# Supplementary Note: Sequential Mutations in a Minibinder Against the Flagellar Assembly Factor FliW

Target, the flagellar assembly factor FliW from a Syntrophomonadaceae bacterium: MIIKTARFGELDVGEQDIVEFNPGLLGFEKLTRYILMDIAEIPDFKWLQSIDEPNLAFLLVDPFTIKKSYCVELSDDVVNKLEIKEPEQVLVYTIVTVPKSGFKNATTNLVGPLIINWLRKKGKQIIFERDSNSIRYPLISNDSRKLNYGG

Starting design, a 73-residue minibinder: MIRVMNFPGRSELLRLVEEIKDAFERLDEEKREIVRELLSALRNRLYAIEENGDDEDIDEIFEEFLREIRKYL

Backbone model:
């Protein structure tokens, strides 16, 4: 089907590519149909574009590339609702906020991850509170040393 | 409950899943279950590297499991 988007113009969307968030993301609970779009040559990032609202898209990042120690526990209720049978069915993304000062000050919401079963095309935003997680976790460290990534 | 966390080779495992998903969806249910179990075993083996501090070669682990998975694709 053809959809209109403010950011990407018209897109031809296969029905098999639609991910259902039921309910939708926090603050957008009535918007339940999304597509997950690759960004060329940047595999850690995706766009999550609403099917039904052309002006609504979320920039997502793989939080495990930002904070290696990141961990999410999925309750039995979430596992059942998303029909997750095995952990390898699970994609985890977090929403990126890019301020007008530019990408160098971008942050991601580690408290509100999106959980997607890629096989069943079902997603849910959950709230997962852990000590060091932040709603505004920086994507780019101001420190020139990479202490959290040392082996 | 399912706990999702990082482990050595996580990105490569997700790429493998993405590469095979079309073929996987065409399998009958019996073969899909076998491939699912192989993917789960691969994931568990990669977790063991992190948990045990092993120096296992991730590339060799992936080659071993790919050889087995390909038998069903």
């Amino acid at each position: 089907m053809i959809i209109k988007t403010a950011r990407f113009g018209e897109l031809d969307v296969g029905e098999q590519d639609i991910v259902e968030f039921n309910p939708g993301l926090l603050g957008f609970e009535k918007l339940t149909r999304y597509i997950l779009m690759d960004i060329a040559e940047i595999p850690d990032f995706k766009w999550l574009q609403s099917i039904d609202e052309p002006n609504l898209a979320f920039l997502l990042v793989d939080p495990f590339t930002i904070k290696k120690s990141y961990c999410v526990e999925l309750s039995d209720d979430v596992v059942n609702k998303l029909e997750i049978k095995e952990p390898e069915q699970v994609l985890v993304y977090t929403i990126v906020t890019v301020p007008k000062s530019g990408f160098k000050n971008a942050t991601t919401n580690l408290v509100g991850p999106l959980i997607i079963n890629w096989l069943r095309k079902k997603g849910k935003q959950i709230i997962f509170e852990r000590d060091s997680n932040s709603i505004r976790y920086p994507l780019i460290s101001n420190d020139s040393r990479k202490l959290n990534y040392g082996g | 409950m399912i706990r999702v966390m990082n482990f050595p080779g996580r990105s490569e495992l997700l790429r493998l899943v993405e590469e095979i998903k079309d073929a996987f969806e065409r399998l009958d249910e019996e073969k899909r279950e076998i491939v699912r179990e192989l993917l789960s075993a691969l994931r568990n083996r990669l977790y063991a590297i992190e948990e045990n501090g092993d120096d296992e070669d991730i590339d060799e682990i992936f080659e071993e499991f790919l050889r087995e998975i390909r038998k069903y694709l």

FliW helps bacteria regulate the assembly of their flagella. All structures and binding effects described here are computed, not measured.

The site on FliW combines a greasy strand surface (Val72, Leu74, Val90, Leu91, Val92) with Phe64, Pro87 and Trp118. Acidic residues surround it, among them Asp62, Glu73, Asp76, Glu86 and Glu88. In the starting model, the binder's first strand pairs with the target through the backbones of Ile2 and Val4, which meet Leu74 and Val72. The binder's first helix carries Arg10, Leu14, Val17, Lys21 and Phe24 across the site, and its second helix brings Arg43 to Pro87. This design is the first current lead; each candidate below is compared with the lead at that point.

## p.Lys21Ala with p.Arg36Lys

Binding was evaluated for p.Lys21Ala with p.Arg36Lys, which is predicted to hurt binding, so the current lead stays. In the lead, Lys21 on the first helix lies against target Trp118, with target Lys121 nearby, while Arg36 on the second helix only grazes Glu86 and Glu88. The candidate gives no reliable model of the new contacts. Alanine is probably too short to cover Trp118 as lysine does, but the two mutations are not separated.

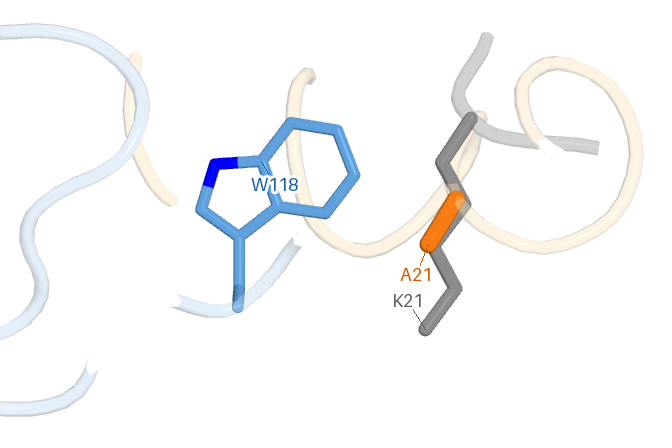
Close-up of p.Lys21Ala near target Trp118, with the old side chain gray, the new one orange and the target residue blue. In every panel, a dashed line is a polar contact in that particular model; the text follows the consensus of the predictions, so the two can differ.

## p.Leu14Ile

p.Leu14Ile is expected to improve binding, and it becomes part of the current lead. Position 14 sits on the first helix, where both leucine and isoleucine pack against target Leu91. Elsewhere, binder Glu18 gains a salt bridge with target Lys46, though it also comes near the like-charged Asp38. Both side chains are greasy and equal in size, so the contacts at position 14 do not explain the gain.

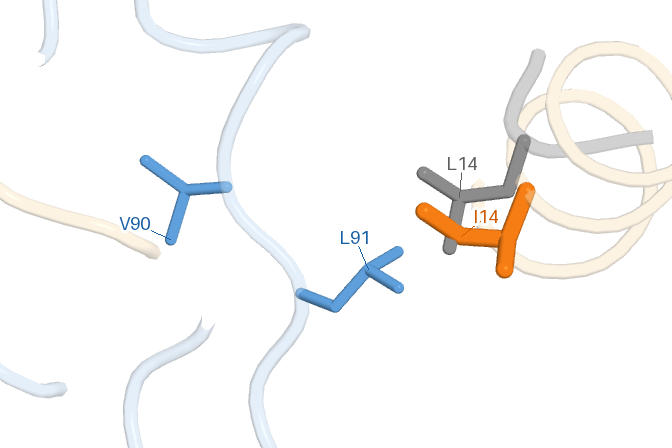
Close-up of p.Leu14Ile beside target Val90 and Leu91.

## p.Ser40Asp

After p.Ser40Asp, the binder is predicted to bind more loosely, and the current lead is kept. Ser40, on the second helix, makes only slight contact with target Glu86 and Glu88. No trustworthy placement is available for the aspartate. A likely reason for the loss is charge: the mutation puts a negative group beside two target acids.

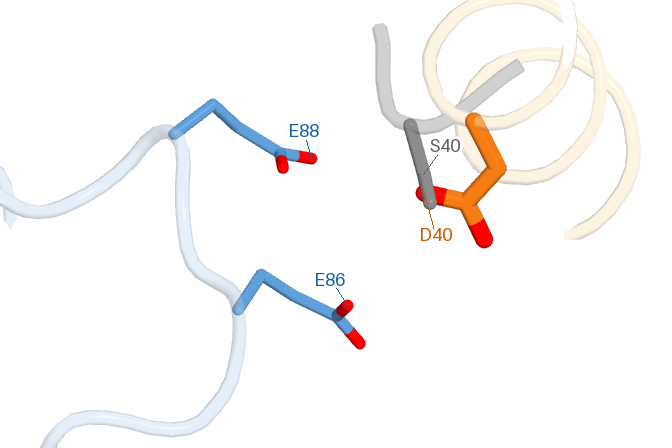
Close-up of p.Ser40Asp beside target Glu86 and Glu88.

## p.Ser11Lys

Mutant p.Ser11Lys; the target binding is predicted to be diminished, and the lead does not change. Ser11, on the first helix, lightly touches target Asp62 and Thr65. A lysine might seem suited to Asp62, yet the prediction goes the other way. The modelled position of the lysine is too uncertain to explain why.

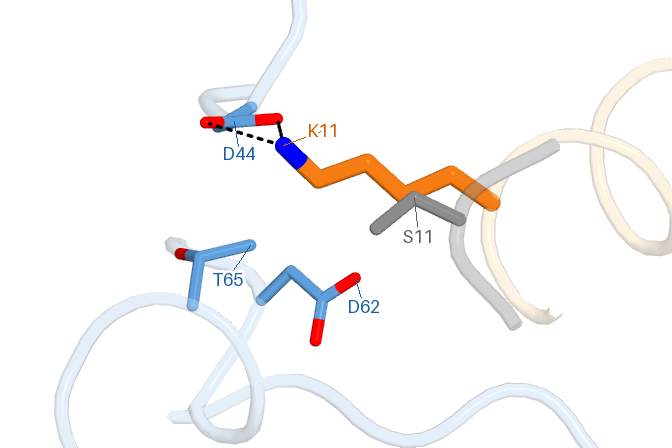
Close-up of p.Ser11Lys near target Asp44, Asp62 and Thr65.

## p.Arg10Leu

Binding was evaluated for p.Arg10Leu, which is predicted to hurt binding by a large margin; the lead stands. Arg10 on the first helix does two jobs in the lead, forming a salt bridge with target Asp62 and packing on Phe64. Leucine's contacts cannot be read with confidence. Being uncharged, it cannot form the salt bridge, which probably accounts for at least part of the loss.

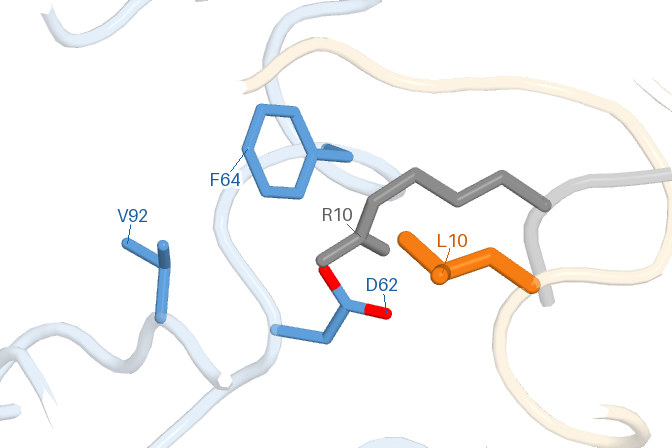
Close-up of p.Arg10Leu near target Asp62, Phe64 and Val92.

## p.Ile2Trp, p.Val4Ile and p.Met5Pro

p.Ile2Trp, p.Val4Ile and p.Met5Pro together are expected to weaken binding, so none is carried forward. In the lead, Ile2 pairs by backbone with target Leu74 and packs on Val79. Val4 pairs with Val72 and packs on Phe64, Leu74 and Val92, while Met5, just after the strand, rests on Cys71. The new arrangement is not confidently modelled. Tryptophan's bulk may be hard to fit at position 2, but this candidate cannot show which mutation matters.

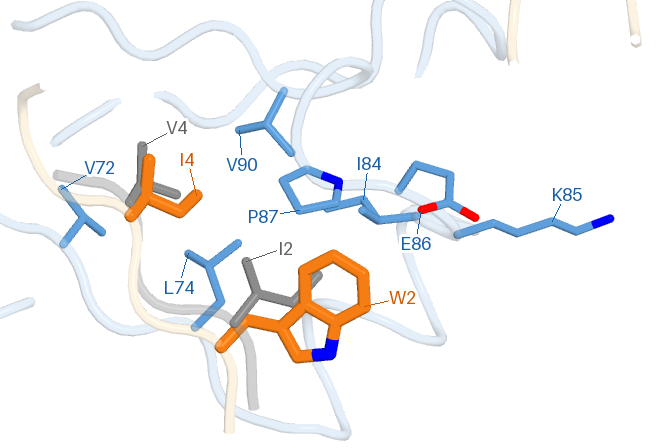
Close-up of p.Ile2Trp and p.Val4Ile near target Val72, Leu74, Ile84, Lys85, Glu86, Pro87 and Val90.

## p.Arg15Phe

After p.Arg15Phe, the binder is expected to bind more loosely, and the current lead remains. Arg15 is on the first helix at the margin of the site, where it makes only minor contact with target Pro43. Phenylalanine makes the same minor contact, so the listed contacts do not account for the loss.

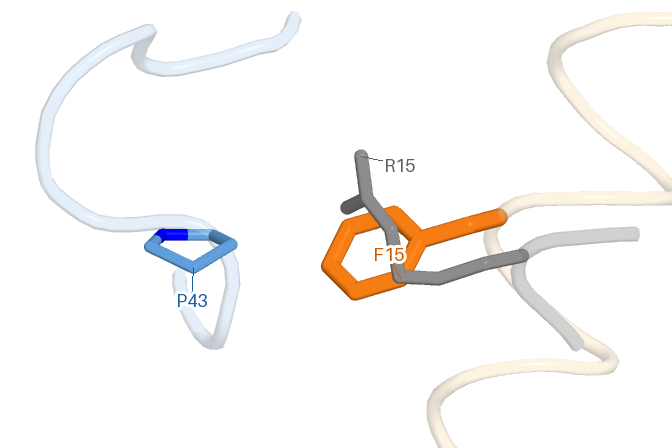
Close-up of p.Arg15Phe near target Pro43.

## p.Glu18Ala

Mutant p.Glu18Ala; the target binding is predicted to be preserved, and the lead is not replaced. In the lead, Glu18 on the first helix bridges to target Lys46 and hydrogen-bonds to Tyr93, but sits near the like-charged Asp38. Alanine gives up these polar contacts and packs on Trp118 instead.

The surroundings shift too. Binder Leu13 and Val17 now reach target Glu88, and Arg36 forms a salt bridge with Glu86, while Arg10 loses its bridge to Asp62 and Phe24 leaves Trp118. These gains and losses may roughly cancel.

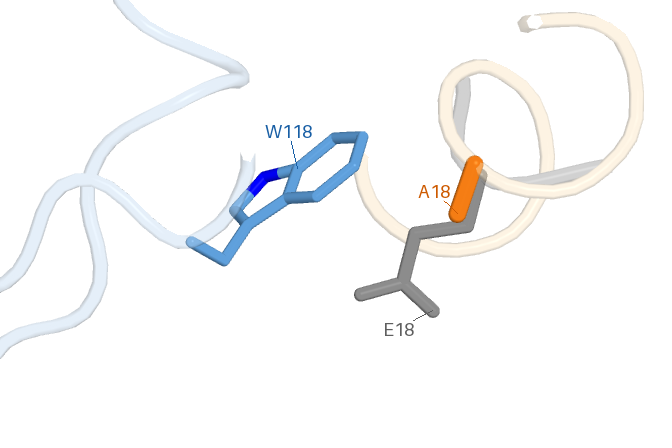
Close-up of p.Glu18Ala beside target Trp118, with the old binder laid onto the new pose.

## p.Met1Gly with p.Ile2Met

Binding was evaluated for p.Met1Gly with p.Ile2Met, which is predicted to hurt binding by a large margin; the lead is unchanged. Met1 packs on target Glu73 and makes a backbone hydrogen bond to Asp76, next to Ile2 with its Leu74 pairing and Val79 packing. The candidate's contacts are not dependable. Glycine removes a whole side chain, which may cost packing, but the pair cannot be untangled here.

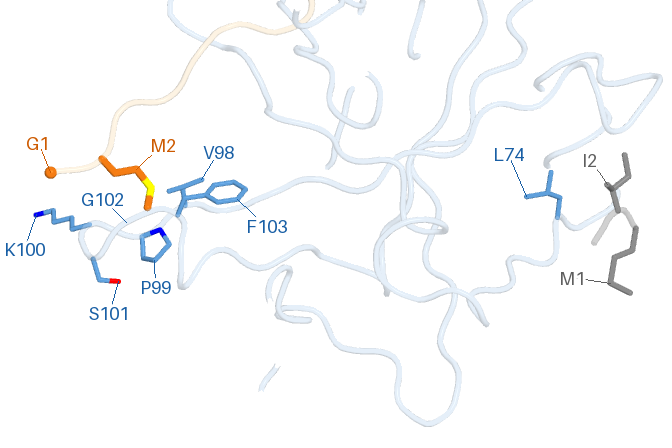
Close-up of p.Ile2Met and p.Met1Gly laid onto the earlier design's pose, with target Leu74 and the stretch from Val98 to Phe103.

## p.Arg3Gln, p.Glu25Asp and p.Arg36Thr

p.Arg3Gln, p.Glu25Asp and p.Arg36Thr together are expected to leave binding about as it is, and the lead is retained. Arg3, on the strand, packs on target Glu73 and forms a salt bridge with it. Gln3 exchanges that bridge for a hydrogen bond to Glu73 and also packs on Cys71. Asp25 keeps the salt bridge that Glu25 makes with Lys121, and position 36 has only slight contacts either way. Lys21 loses its packing on Trp118. The substitutes at positions 3 and 25 remain polar or charged, which may be why little changes.

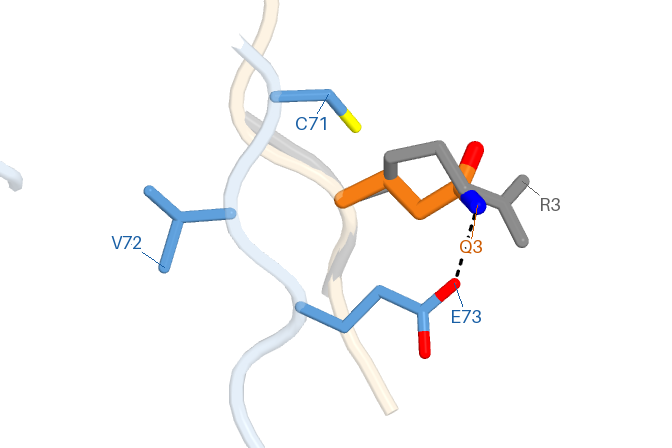
Close-up of p.Arg3Gln beside target Cys71, Val72 and Glu73.

## p.Ile2Ala

After p.Ile2Ala, the binder is predicted to bind far more loosely, so the current lead keeps isoleucine. Ile2 combines its backbone pairing to target Leu74 with side-chain packing on Val79. No firm model shows what alanine does instead. As the only mutation here, it points to the side chain itself: alanine is probably too small to fill the greasy space.

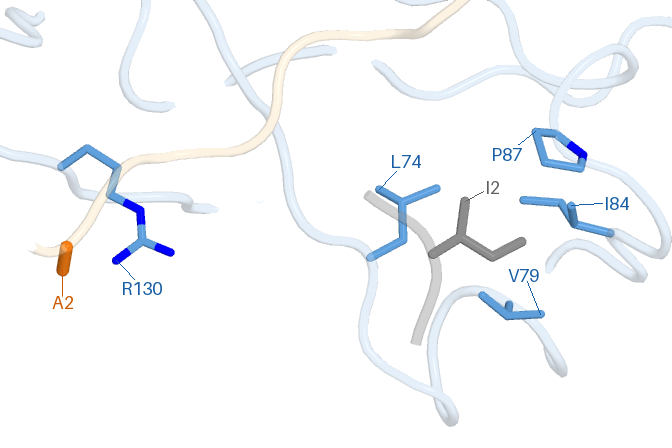
Close-up of p.Ile2Ala laid onto the earlier design's pose, near target Leu74, Val79, Ile84, Pro87 and Arg130.

## p.Ile2Met, p.Val4Ile and p.Glu18Lys

Mutant p.Ile2Met, p.Val4Ile and p.Glu18Lys; the target binding is predicted to be greatly enhanced, and all three mutations enter the current lead. Met2 keeps the backbone pairing with target Leu74 but moves its packing from Val79 to Ile84 and Pro87. Ile4 keeps its pairing with Val72, still packs on Phe64 and Leu74, and trades Val92 for Pro87 and Val90. Lys18 gives up the polar contacts of Glu18 and packs on Trp118.

Arg10 also changes partners, exchanging its Asp62 salt bridge for a hydrogen bond to the backbone of Val90. Leu13 and Val17 reach Glu88, while Met5 leaves Cys71. Broader greasy packing on the strand plausibly helps, though no single mutation can claim the gain.

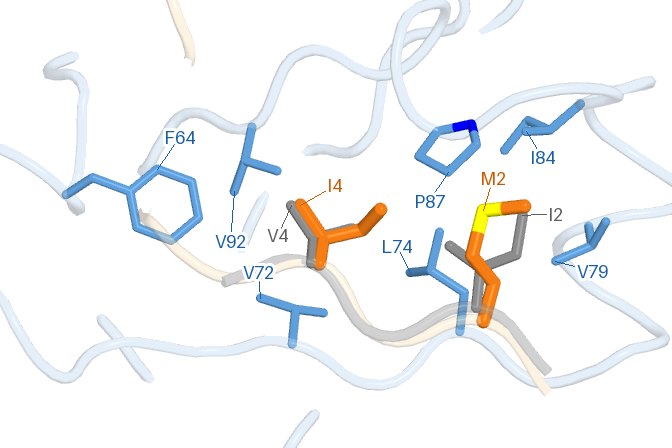
Close-up of p.Val4Ile and p.Ile2Met near target Phe64, Val72, Leu74, Val79, Ile84, Pro87 and Val92.

## p.Ile14Glu, p.Arg36Lys and p.Arg43Glu

Binding was evaluated for p.Ile14Glu, p.Arg36Lys and p.Arg43Glu, which together are predicted to hurt binding severely; the lead stays. Ile14 packs on target Glu88 and Leu91. Arg43, on the second helix, packs on Pro87 and Glu88 and forms a salt bridge with Glu88, while Arg36 merely brushes Glu86. The mutant side chains have no dependable placement. Two new acids near Glu88 would probably repel it, though the share of each mutation is unknown.

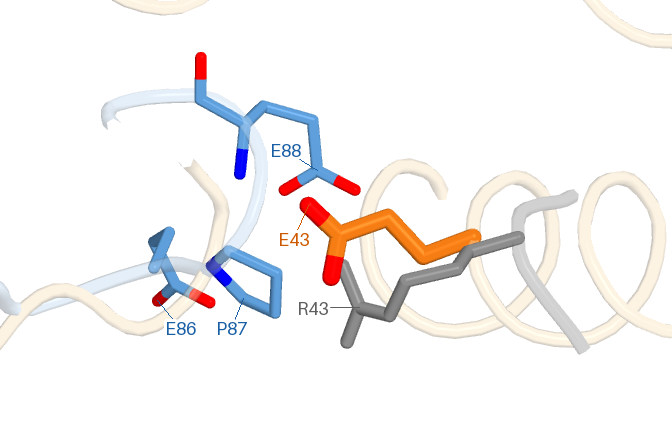
Close-up of p.Arg43Glu laid onto the earlier design's pose, near target Glu86, Pro87 and Glu88.

## p.Arg10Trp, p.Lys21Tyr and p.Arg43Leu

p.Arg10Trp, p.Lys21Tyr and p.Arg43Leu together are expected to weaken binding greatly, and the lead is not altered. Arg10 packs on target Phe64 and hydrogen-bonds to the backbone of Val90, Lys21 packs on Trp118 and Leu119, and Arg43 holds Pro87 and Glu88. The replacement contacts are unresolved. All three mutations remove a positive charge, including the one that pairs with Glu88, which may contribute to the combined loss.

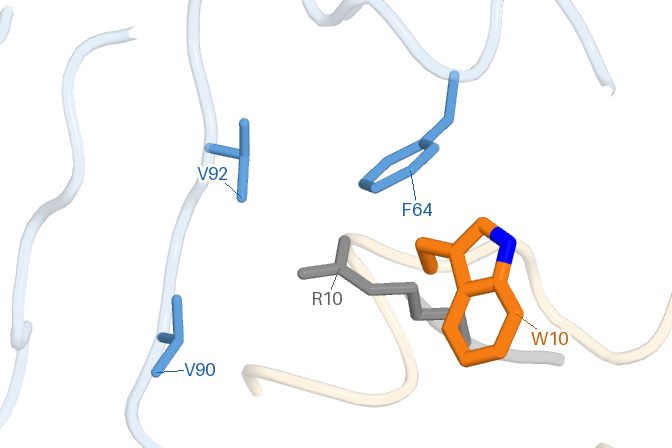
Close-up of p.Arg10Trp laid onto the earlier design's pose, near target Phe64, Val90 and Val92.

## p.Met1Gly with p.Leu39Ile

After p.Met1Gly with p.Leu39Ile, the binder is predicted to bind more tightly, and both mutations join the current lead. Gly1 loses the packing of Met1 on target Glu73 but keeps the backbone hydrogen bond to Asp76. On the second helix, Leu39 has no steady target contact, whereas Ile39 packs on Glu88. That added contact may help, but the mutations are not tested apart. p.Met1Gly also appears in an earlier candidate with a large predicted loss, so its effect may depend on its surroundings.

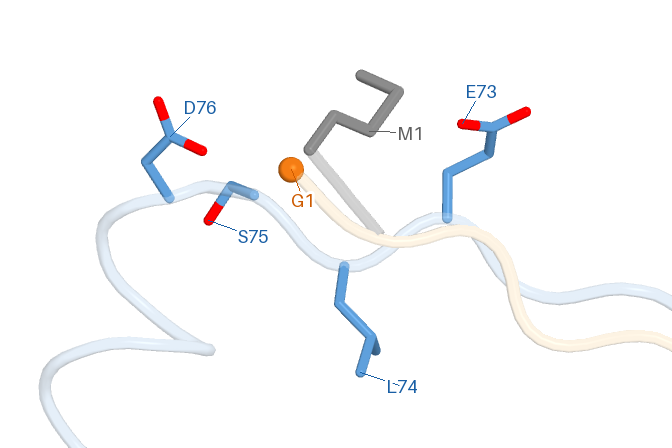
Close-up of p.Met1Gly near target Glu73, Leu74, Ser75 and Asp76.

## p.Met2Trp

Mutant p.Met2Trp; the target binding is predicted to be diminished, and methionine stays in the lead. Trp2 retains the backbone pairing with target Leu74 and touches more residues than Met2, adding Val79, Lys85 and Glu86 to Ile84 and Pro87. Meanwhile, neighboring Ile4 loses its packing on Val90. The larger ring system may disturb the strand's fit, so more contact at one position need not mean a better interface.

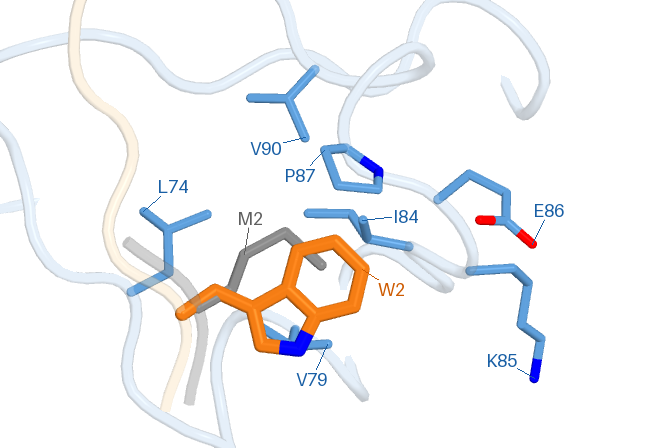
Close-up of p.Met2Trp near target Leu74, Val79, Ile84, Lys85, Glu86, Pro87 and Val90.

## p.Asn6Gly

Binding was evaluated for p.Asn6Gly, which is predicted neither to help nor to hurt binding noticeably; the lead keeps asparagine. Asn6 follows the strand and packs on target Phe64. Glycine, with no side chain to offer, keeps only faint contact with Phe64 and Tyr70. The asparagine side chain therefore seems to add little here.

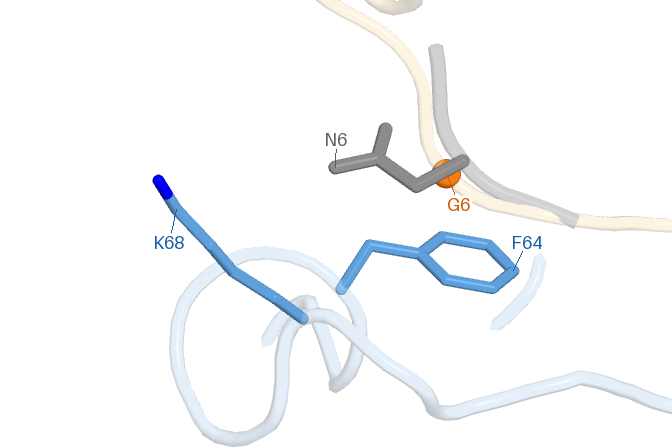
Close-up of p.Asn6Gly near target Phe64 and Lys68.

## The Final Lead

The best design overall carries p.Met1Gly, p.Ile2Met, p.Val4Ile, p.Leu14Ile, p.Glu18Lys and p.Leu39Ile, and is predicted to bind far better than the starting design.

Final design: GMRIMNFPGRSELIRLVKEIKDAFERLDEEKREIVRELISALRNRLYAIEENGDDEDIDEIFEEFLREIRKYL

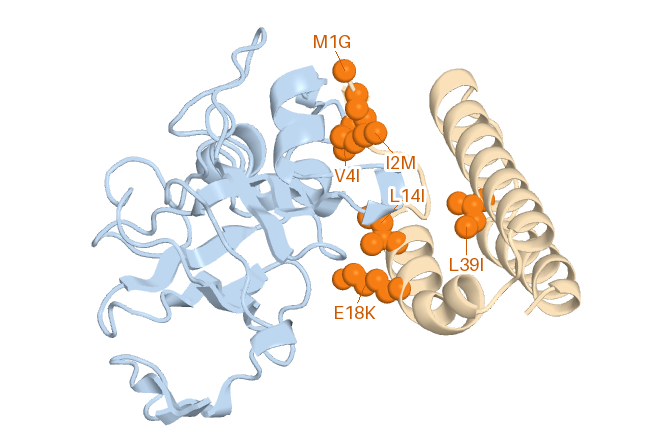
The whole final complex, with the target pale blue, the binder pale orange and the side chains that differ from the start shown as orange spheres.

## What This Target Wants From a Binder

The predictions favor a strand that pairs with target Val72 and Leu74 and carries medium-sized greasy side chains. At position 2, methionine serves the final lead and isoleucine the earlier ones; alanine alone does much worse, and tryptophan falls short both alone and in a combination. Position 4 accepts valine or isoleucine, while position 3 appears to tolerate either arginine or glutamine facing Glu73.

On the first helix, the predictions favor arginine at position 10, isoleucine at 14 and lysine at 21, although the evidence for lysine comes only from combined mutations. Lysine at 18 belongs to a strongly improved combination, but its own share is unknown. On the second helix, Arg43 suits Glu88, and its replacements appear only in failing combinations.

The clearest caution concerns charge: new acids near Glu86 and Glu88 accompany predicted losses at position 40 alone and at positions 14 and 43 together. Added positive charge is no sure remedy, as p.Ser11Lys shows.